The target was ThiS, a small bacterial sulfur carrier protein involved in thiamine biosynthesis. The binding site lay mainly along its N-terminal strands, the loop that follows them and one face of the adjoining helix.

Target sequence: MTTLVTVNGDIVAFEDAATLGDVVARTVAKPDGSHSDRGIAVAVNQLVIPRADWHTTPLRADDKIEIITAVQGG

Starting binder, a nanobody (VHH): EVQLVESGGGLVQPGGSLTLSCAASGSDRIFAYMAWYRQAPGKKRELVAEISAGGIAKYMDSVKGRFTISRDNAKNSVYLQMNSLRAEDTAVYYCAAFEPLGPRALTVHWGQGTLVTVSS

The two are predicted to dock like this:
């Protein structure tokens, strides 16, 4: 069964068994083929999820996911 | 470019039946999944039923045994047969179609909605 979640305010769908890691991978992929998950903070329903747990965190319907890219020092 | 048009909503008495239909245009592709969602006044949108391209259907608990989802891949259409309707089934019903966007991710397309009112 597909799962609908909110990622940075936008409704996005994922197939069954998708994880927070899949959400991050989709979000940081750029049209030019580059991507980086360095300096990224991820919260699910206002609870920060450590990077080590992303690929083991299942998605639940209506989860509110915030992906925040930290500003890199100059 | 993909457009979904629902039909079949209306006013019905408790215990009655309705059939909802949804036709997709703007794509010749078979969608990976099609689904019906509903949203009652003041409530969040919820999944009612979903069907895969291969015909595997899944339902929310409160509609099991009363609702049947089906699809016609040749017409890019999905249907919802609703029997034994209750006041709690009153909602705007939305058709959804899902296309693969990459590994595990899907693009969702929504219809405009069709109102079902179950009232005496």
């Amino acid at each position: 069964m597909t799962t609908l979640v909110t990622v940075n305010g936008d409704i996005v769908a994922f197939e069954d068994a998708a994880t927070l890691g899949d959400v991050v991978a989709r979000t940081v992929a750029k049209p030019d083929g580059s991507h980086s998950d360095r300096g990224i903070a991820v919260a699910v329903n206002q609870l920060v999820i450590p990077r080590a747990d992303w690929h083991t965190t299942p998605l639940r319907a209506d989860d509110k996911i915030e992906i925040i890219t930290a500003v890199q020092g100059g | 470019e993909v457009q979904l048009v629902e039909s079949g909503g209306g006013l019905v008495q408790p215990g009655g039946s309705l059939t909802l239909s949804c036709a997709a245009s703007g794509s010749d592709r078979i969608f990976a999944y099609m689904a019906w969602y509903r949203q009652a006044p003041g409530k969040k949108r919820e999944l009612v039923a979903e069907i895969s391209a291969g015909g595997i259907a899944k339902y929310m608990d409160s509609v099991k045994g009363r609702f049947t989802i089906s699809r016609d891949n040749a017409k890019n259409s999905v249907y919802l047969q609703m029997n034994s309707l209750r006041a709690e089934d009153t909602a705007v019903y939305y058709c959804a179609a899902f296309e693969p966007l990459g590994p595990r991710a899907l693009t969702v397309h929504w219809g405009q909605g069709t109102l079902v009112t179950v009232s005496s």

All structures and binding effects described here were predicted by computation, and none was measured in the laboratory. Residues are numbered sequentially along each chain, not by an antibody scheme.

In the starting model, binder CDR3 residues R104 and L106 formed backbone hydrogen bonds with target E15 and A13, respectively, while binder A105 lay against target F14 and R26. E50 in CDR2 engaged target M1 and T2, and framework residues Y37 and W110 covered target L4. Each round applied one or two substitutions to the best design so far, and only improvements were carried forward.

In round 1, introducing R104M and L106I into CDR3 was predicted to weaken binding greatly. R104 had formed a salt bridge with target D22, and L106 had nestled among target T2, A13 and E15. The variant could not be placed reliably on the target, so its contacts were unknown, and neither substitution could be blamed individually.

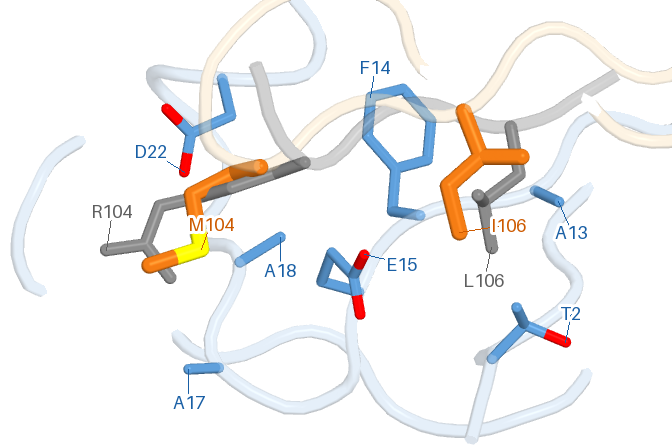
R104M and L106I near target T2, A13, E15 and D22, with old side chains in gray, new ones in orange and target residues in blue. Each close-up shows one of several predicted models, with close polar atoms joined by dashes; only those that persist from model to model count as bonds in the text.

In round 2, E50N with L106K yielded a binder expected to grip the target far less firmly than the starting design. E50 had hydrogen-bonded to target T2, including its backbone. The pair removed the charge at position 50 and put a charge in place of a packed leucine. Either change might explain why no dependable binding mode emerged.

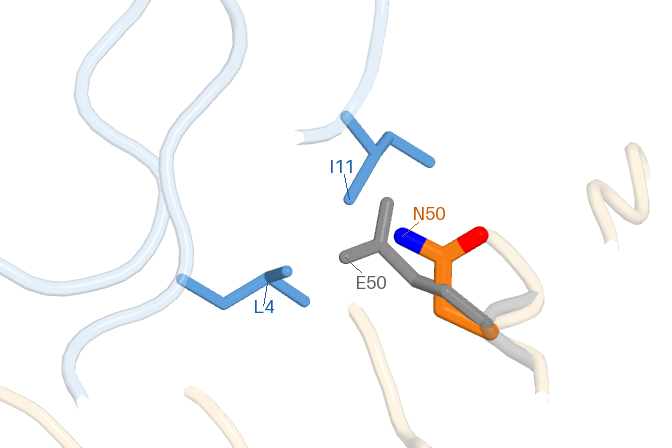
E50N near target L4 and I11, with the old binder superimposed on the new pose.

In round 3, predicted engagement of the target by the P103Y variant intensified. This CDR3 proline had made no consistent contact, whereas tyrosine rested against target A25, R26 and A29, suggesting that its large ring extended the interface onto the helix. Binder R104 also gained a hydrogen bond to the backbone of target A17, and binder L106 reached target F14. P103Y was carried forward.

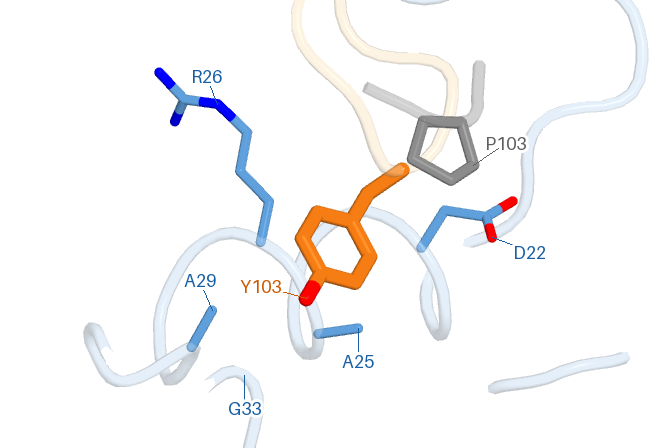
P103Y beside target D22, A25, R26, A29 and G33.

In round 4, introducing R104W into the P103Y design left modelled binding about the same. Tryptophan gave up the salt bridge to target D22 and the hydrogen bond to A17, but kept the backbone bond to E15 and lay against E15, A17, A18 and D22. That packing, with new hydrogen bonds from binder Y33 to target M1 and E15, may have offset the losses.

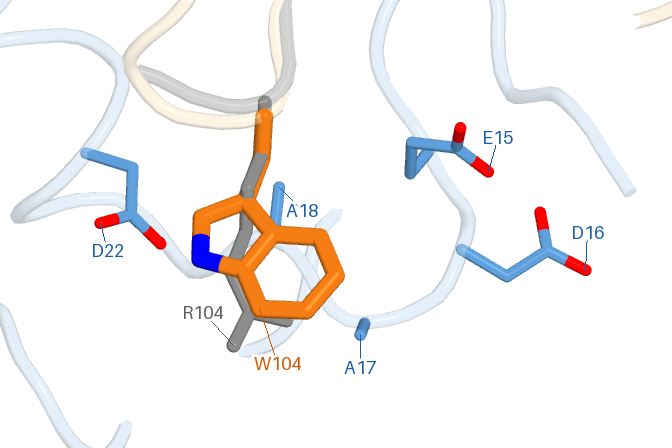
R104W beside target E15, D16, A17, A18 and D22.

In round 5, R104T yielded a binder predicted to grip about as firmly as the best design so far. The short threonine contacted only target E15, again preserving the backbone hydrogen bond. Binder Y103 lost target R26 and A29, while binder F98 gained target T2 and L4. Position 104 therefore appeared to depend more on its backbone than on its charge.

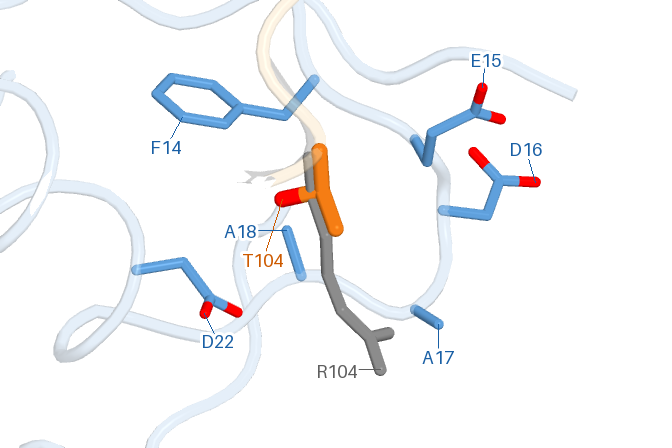
R104T beside target F14 through A18 and D22.

In round 6, computed engagement by the L106I variant waned sharply. Leucine had fitted against target T2, A13, F14 and E15 while pairing its backbone with A13, but isoleucine gave no reliable complex. The two are equal in size and similarly hydrophobic, so shape was the likely cause: branching next to the backbone may have disturbed both packing and pairing. This substitution could have sufficed for the loss in round 1.

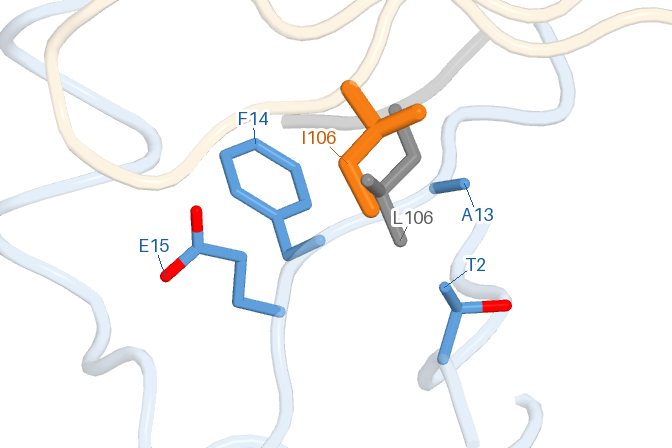
L106I beside target T2, A13, F14 and E15.

In round 7, placing F98I in CDR3 was predicted to weaken binding. Phenylalanine had rested on target A13, whereas isoleucine only grazed target T2, and binder Y33 and E50 both lost their packing against T2. New contacts elsewhere, including binder K44 with target D62, did not compensate. The broad ring probably filled space over the strands that the smaller side chain could not.

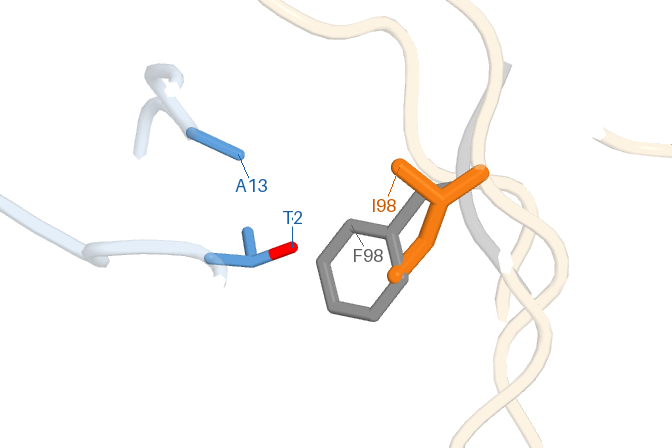
F98I beside target T2 and A13.

In round 8, Y33K in CDR1 gave a binder expected to hold the target about as firmly as the P103Y design. Tyrosine had lain against target T2 and E15, and lysine instead hydrogen-bonded to T2. Binder F98 gained contact with T2 as binder L106 lost it. Trading aromatic packing for a polar bond seemed roughly even, and Y33 was retained.

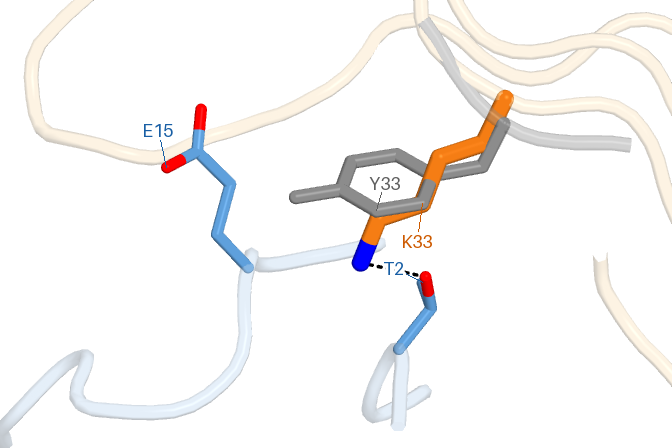
Y33K beside target T2 and E15.

In round 9, modelled engagement by the variant carrying E50R and L106V fell steeply, and no trustworthy pose remained. Arginine reversed the charge facing target M1 and T2, while valine offered target A13 and F14 a shorter side chain, branched like isoleucine. Both changes were plausibly harmful, but their effects could not be separated.

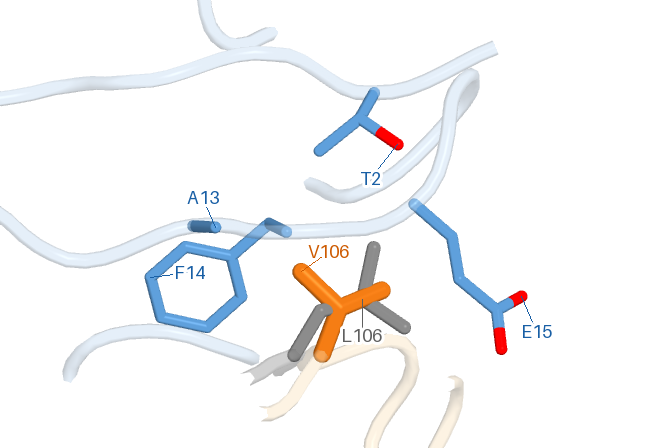
L106V beside target T2, A13, F14 and E15.

In round 10, introducing E50A alone was predicted to weaken binding severely. Glutamate had touched target M1 and hydrogen-bonded to T2, and with alanine the binder could not be positioned with confidence. A methyl group has neither the reach nor the hydrogen-bond acceptors of glutamate, suggesting that E50 anchored the target's N-terminus.

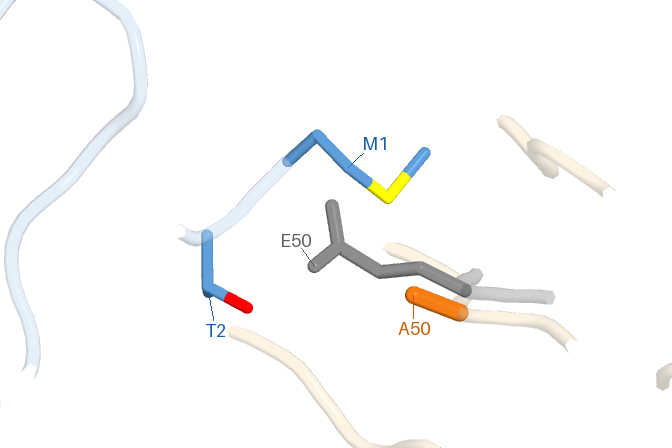
E50A beside target M1 and T2.

In round 11, T107L in CDR3 yielded a binder predicted to grip more firmly than the best design so far. Neither residue made a lasting target contact, so local contacts did not explain the gain. Elsewhere, framework K44 formed a salt bridge with target D62, and binder F98 and R104 gained packing against target T2 and A17, respectively. An indirect effect on loop conformation was possible. T107L was carried forward alongside P103Y.

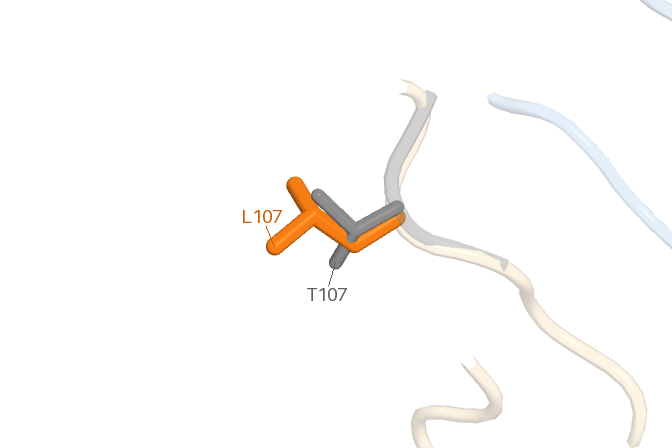
T107L, with no target residue near enough to be drawn.

In round 12, computed engagement by the variant bearing K58D and A105I dropped markedly. K58 in CDR2 had leaned on target M1, and A105 had sat against target F14 and R26. No credible complex was obtained. Isoleucine may have crowded the helix, or the shorter, acidic aspartate may have suited the N-terminal region poorly, but neither was tested alone.

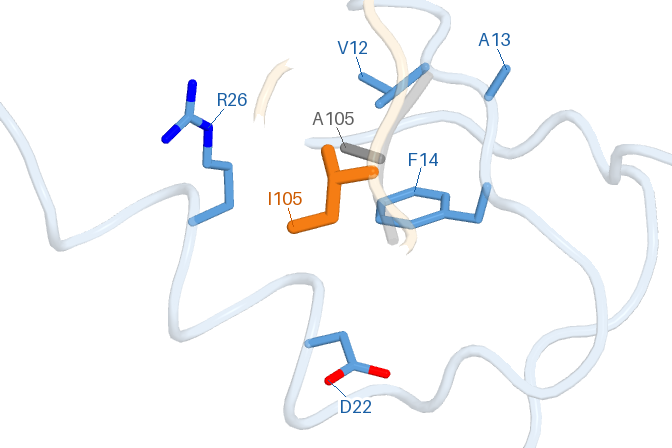
A105I beside target V12, A13, F14, D22 and R26.

In round 13, introducing E50Y and L106Y was expected to weaken binding greatly. Bulky rings replaced both the carboxylate that bonded to target T2 and the leucine fitted against target A13 through E15. The binder's placement became uncertain, consistent with the sensitivity each position had shown when changed alone.

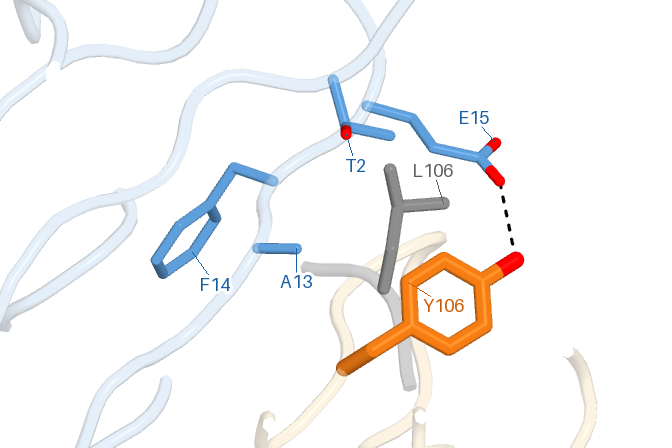
L106Y beside target T2, A13, F14 and E15.

In round 14, E50M with L101W produced a binder predicted to grip far less firmly, with no well-defined pose. L101 in CDR3 had only brushed target R26. Methionine roughly matches glutamate in length but lacks its carboxylate, so losing the hydrogen bonds to target T2 was a plausible cause. The contribution of the tryptophan remained unknown.

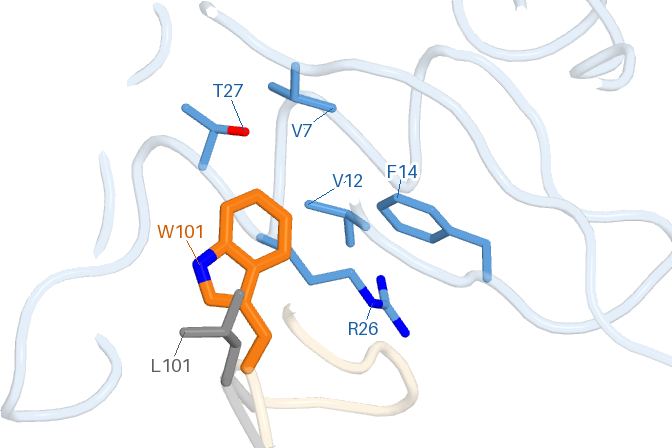
L101W near target V7, V12, F14, R26 and T27, with the old binder superimposed on the new pose.

In round 15, predicted engagement by the variant combining R104M and V108I strengthened. Methionine lost the salt bridge to target D22 but kept the backbone bond to E15 and lay along E15, A17, A18 and D22. Further along CDR3, valine had scarcely reached target A13, whereas the larger isoleucine packed against both L4 and A13, a nonpolar patch suited to it. Binder Y33 also gained hydrogen bonds to target M1 and E15. Neither substitution could be credited alone, and both were carried forward.

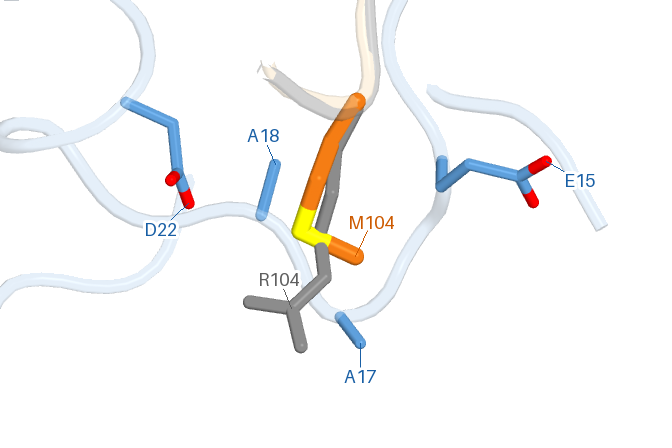
R104M beside target E15, A17, A18 and D22.

In round 16, adding Y103S and L106I to this design was predicted to weaken binding drastically, and no reliable arrangement of the complex remained. Serine removed the ring that had covered target A25, R26 and A29. However, L106I had already been damaging by itself, so the cost of losing the tyrosine could not be judged.

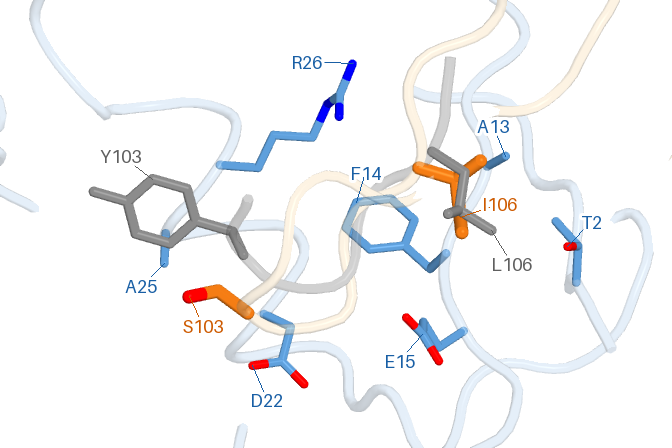
Y103S and L106I with target T2, A13, F14, E15, D22, A25 and R26.

In round 17, A105V yielded a binder expected to grip about as firmly as the best design so far. Valine kept alanine's contacts with target F14 and R26. Binder Y103 lost target A25 and R26, and binder K44 exchanged its salt bridge with target D62 for proximity to the like-charged target K64. The contacts did not explain why these losses cost so little. A105 was retained.

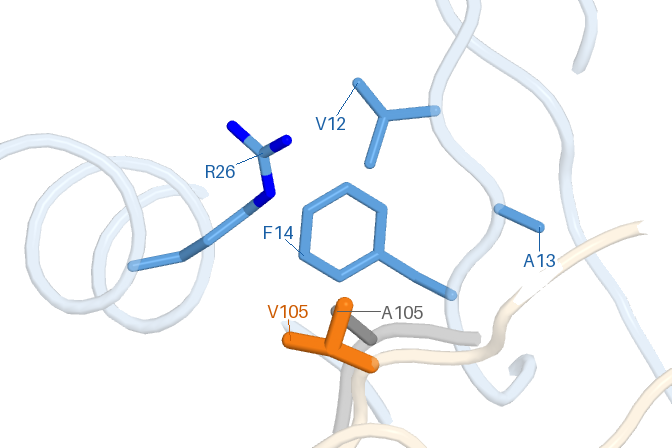
A105V beside target V12, A13, F14 and R26.

The best design overall came from round 15 and carried P103Y, R104M, T107L and V108I. It was predicted to bind far better than the starting nanobody, although its interface was modelled with only moderate confidence.

Final sequence: EVQLVESGGGLVQPGGSLTLSCAASGSDRIFAYMAWYRQAPGKKRELVAEISAGGIAKYMDSVKGRFTISRDNAKNSVYLQMNSLRAEDTAVYYCAAFEPLGYMALLIHWGQGTLVTVSS

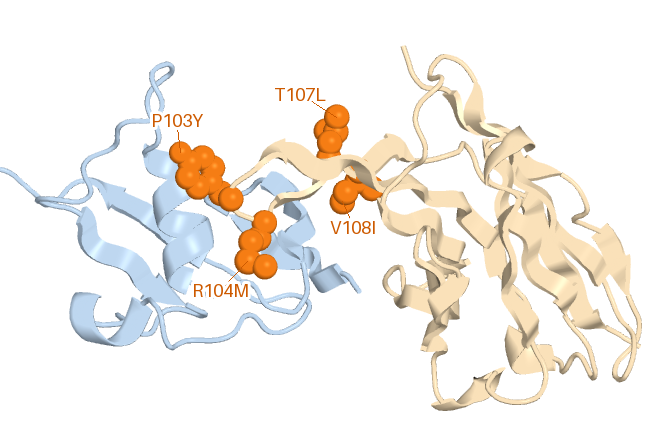
The final complex, with the target in pale blue, the binder in pale orange and side chains that differ from the start as orange spheres.

Taken together, the predictions favored a binder built around two anchors: a glutamate at position 50, hydrogen-bonded to target T2, and a leucine at 106, fitted against target T2 and A13 through E15. Backbone bonds from binder positions 104 and 106 aligned CDR3 with the target strand. Around this core, they favored phenylalanine at 98 over the strands, tyrosine at 103 against the helix, and leucine at 107, whose benefit appeared indirect. Methionine at 104 and isoleucine at 108 were favored as a pair, the latter joining binder Y37 and W110 on target L4.

Binder position 104 accepted charged, aromatic and small polar side chains, position 33 tolerated lysine, and position 105 tolerated valine. The predictions argued against replacing the ring at 98 with isoleucine, against combining K58D with A105I and, most consistently, against replacing E50 or L106, even by a change as modest as leucine to isoleucine.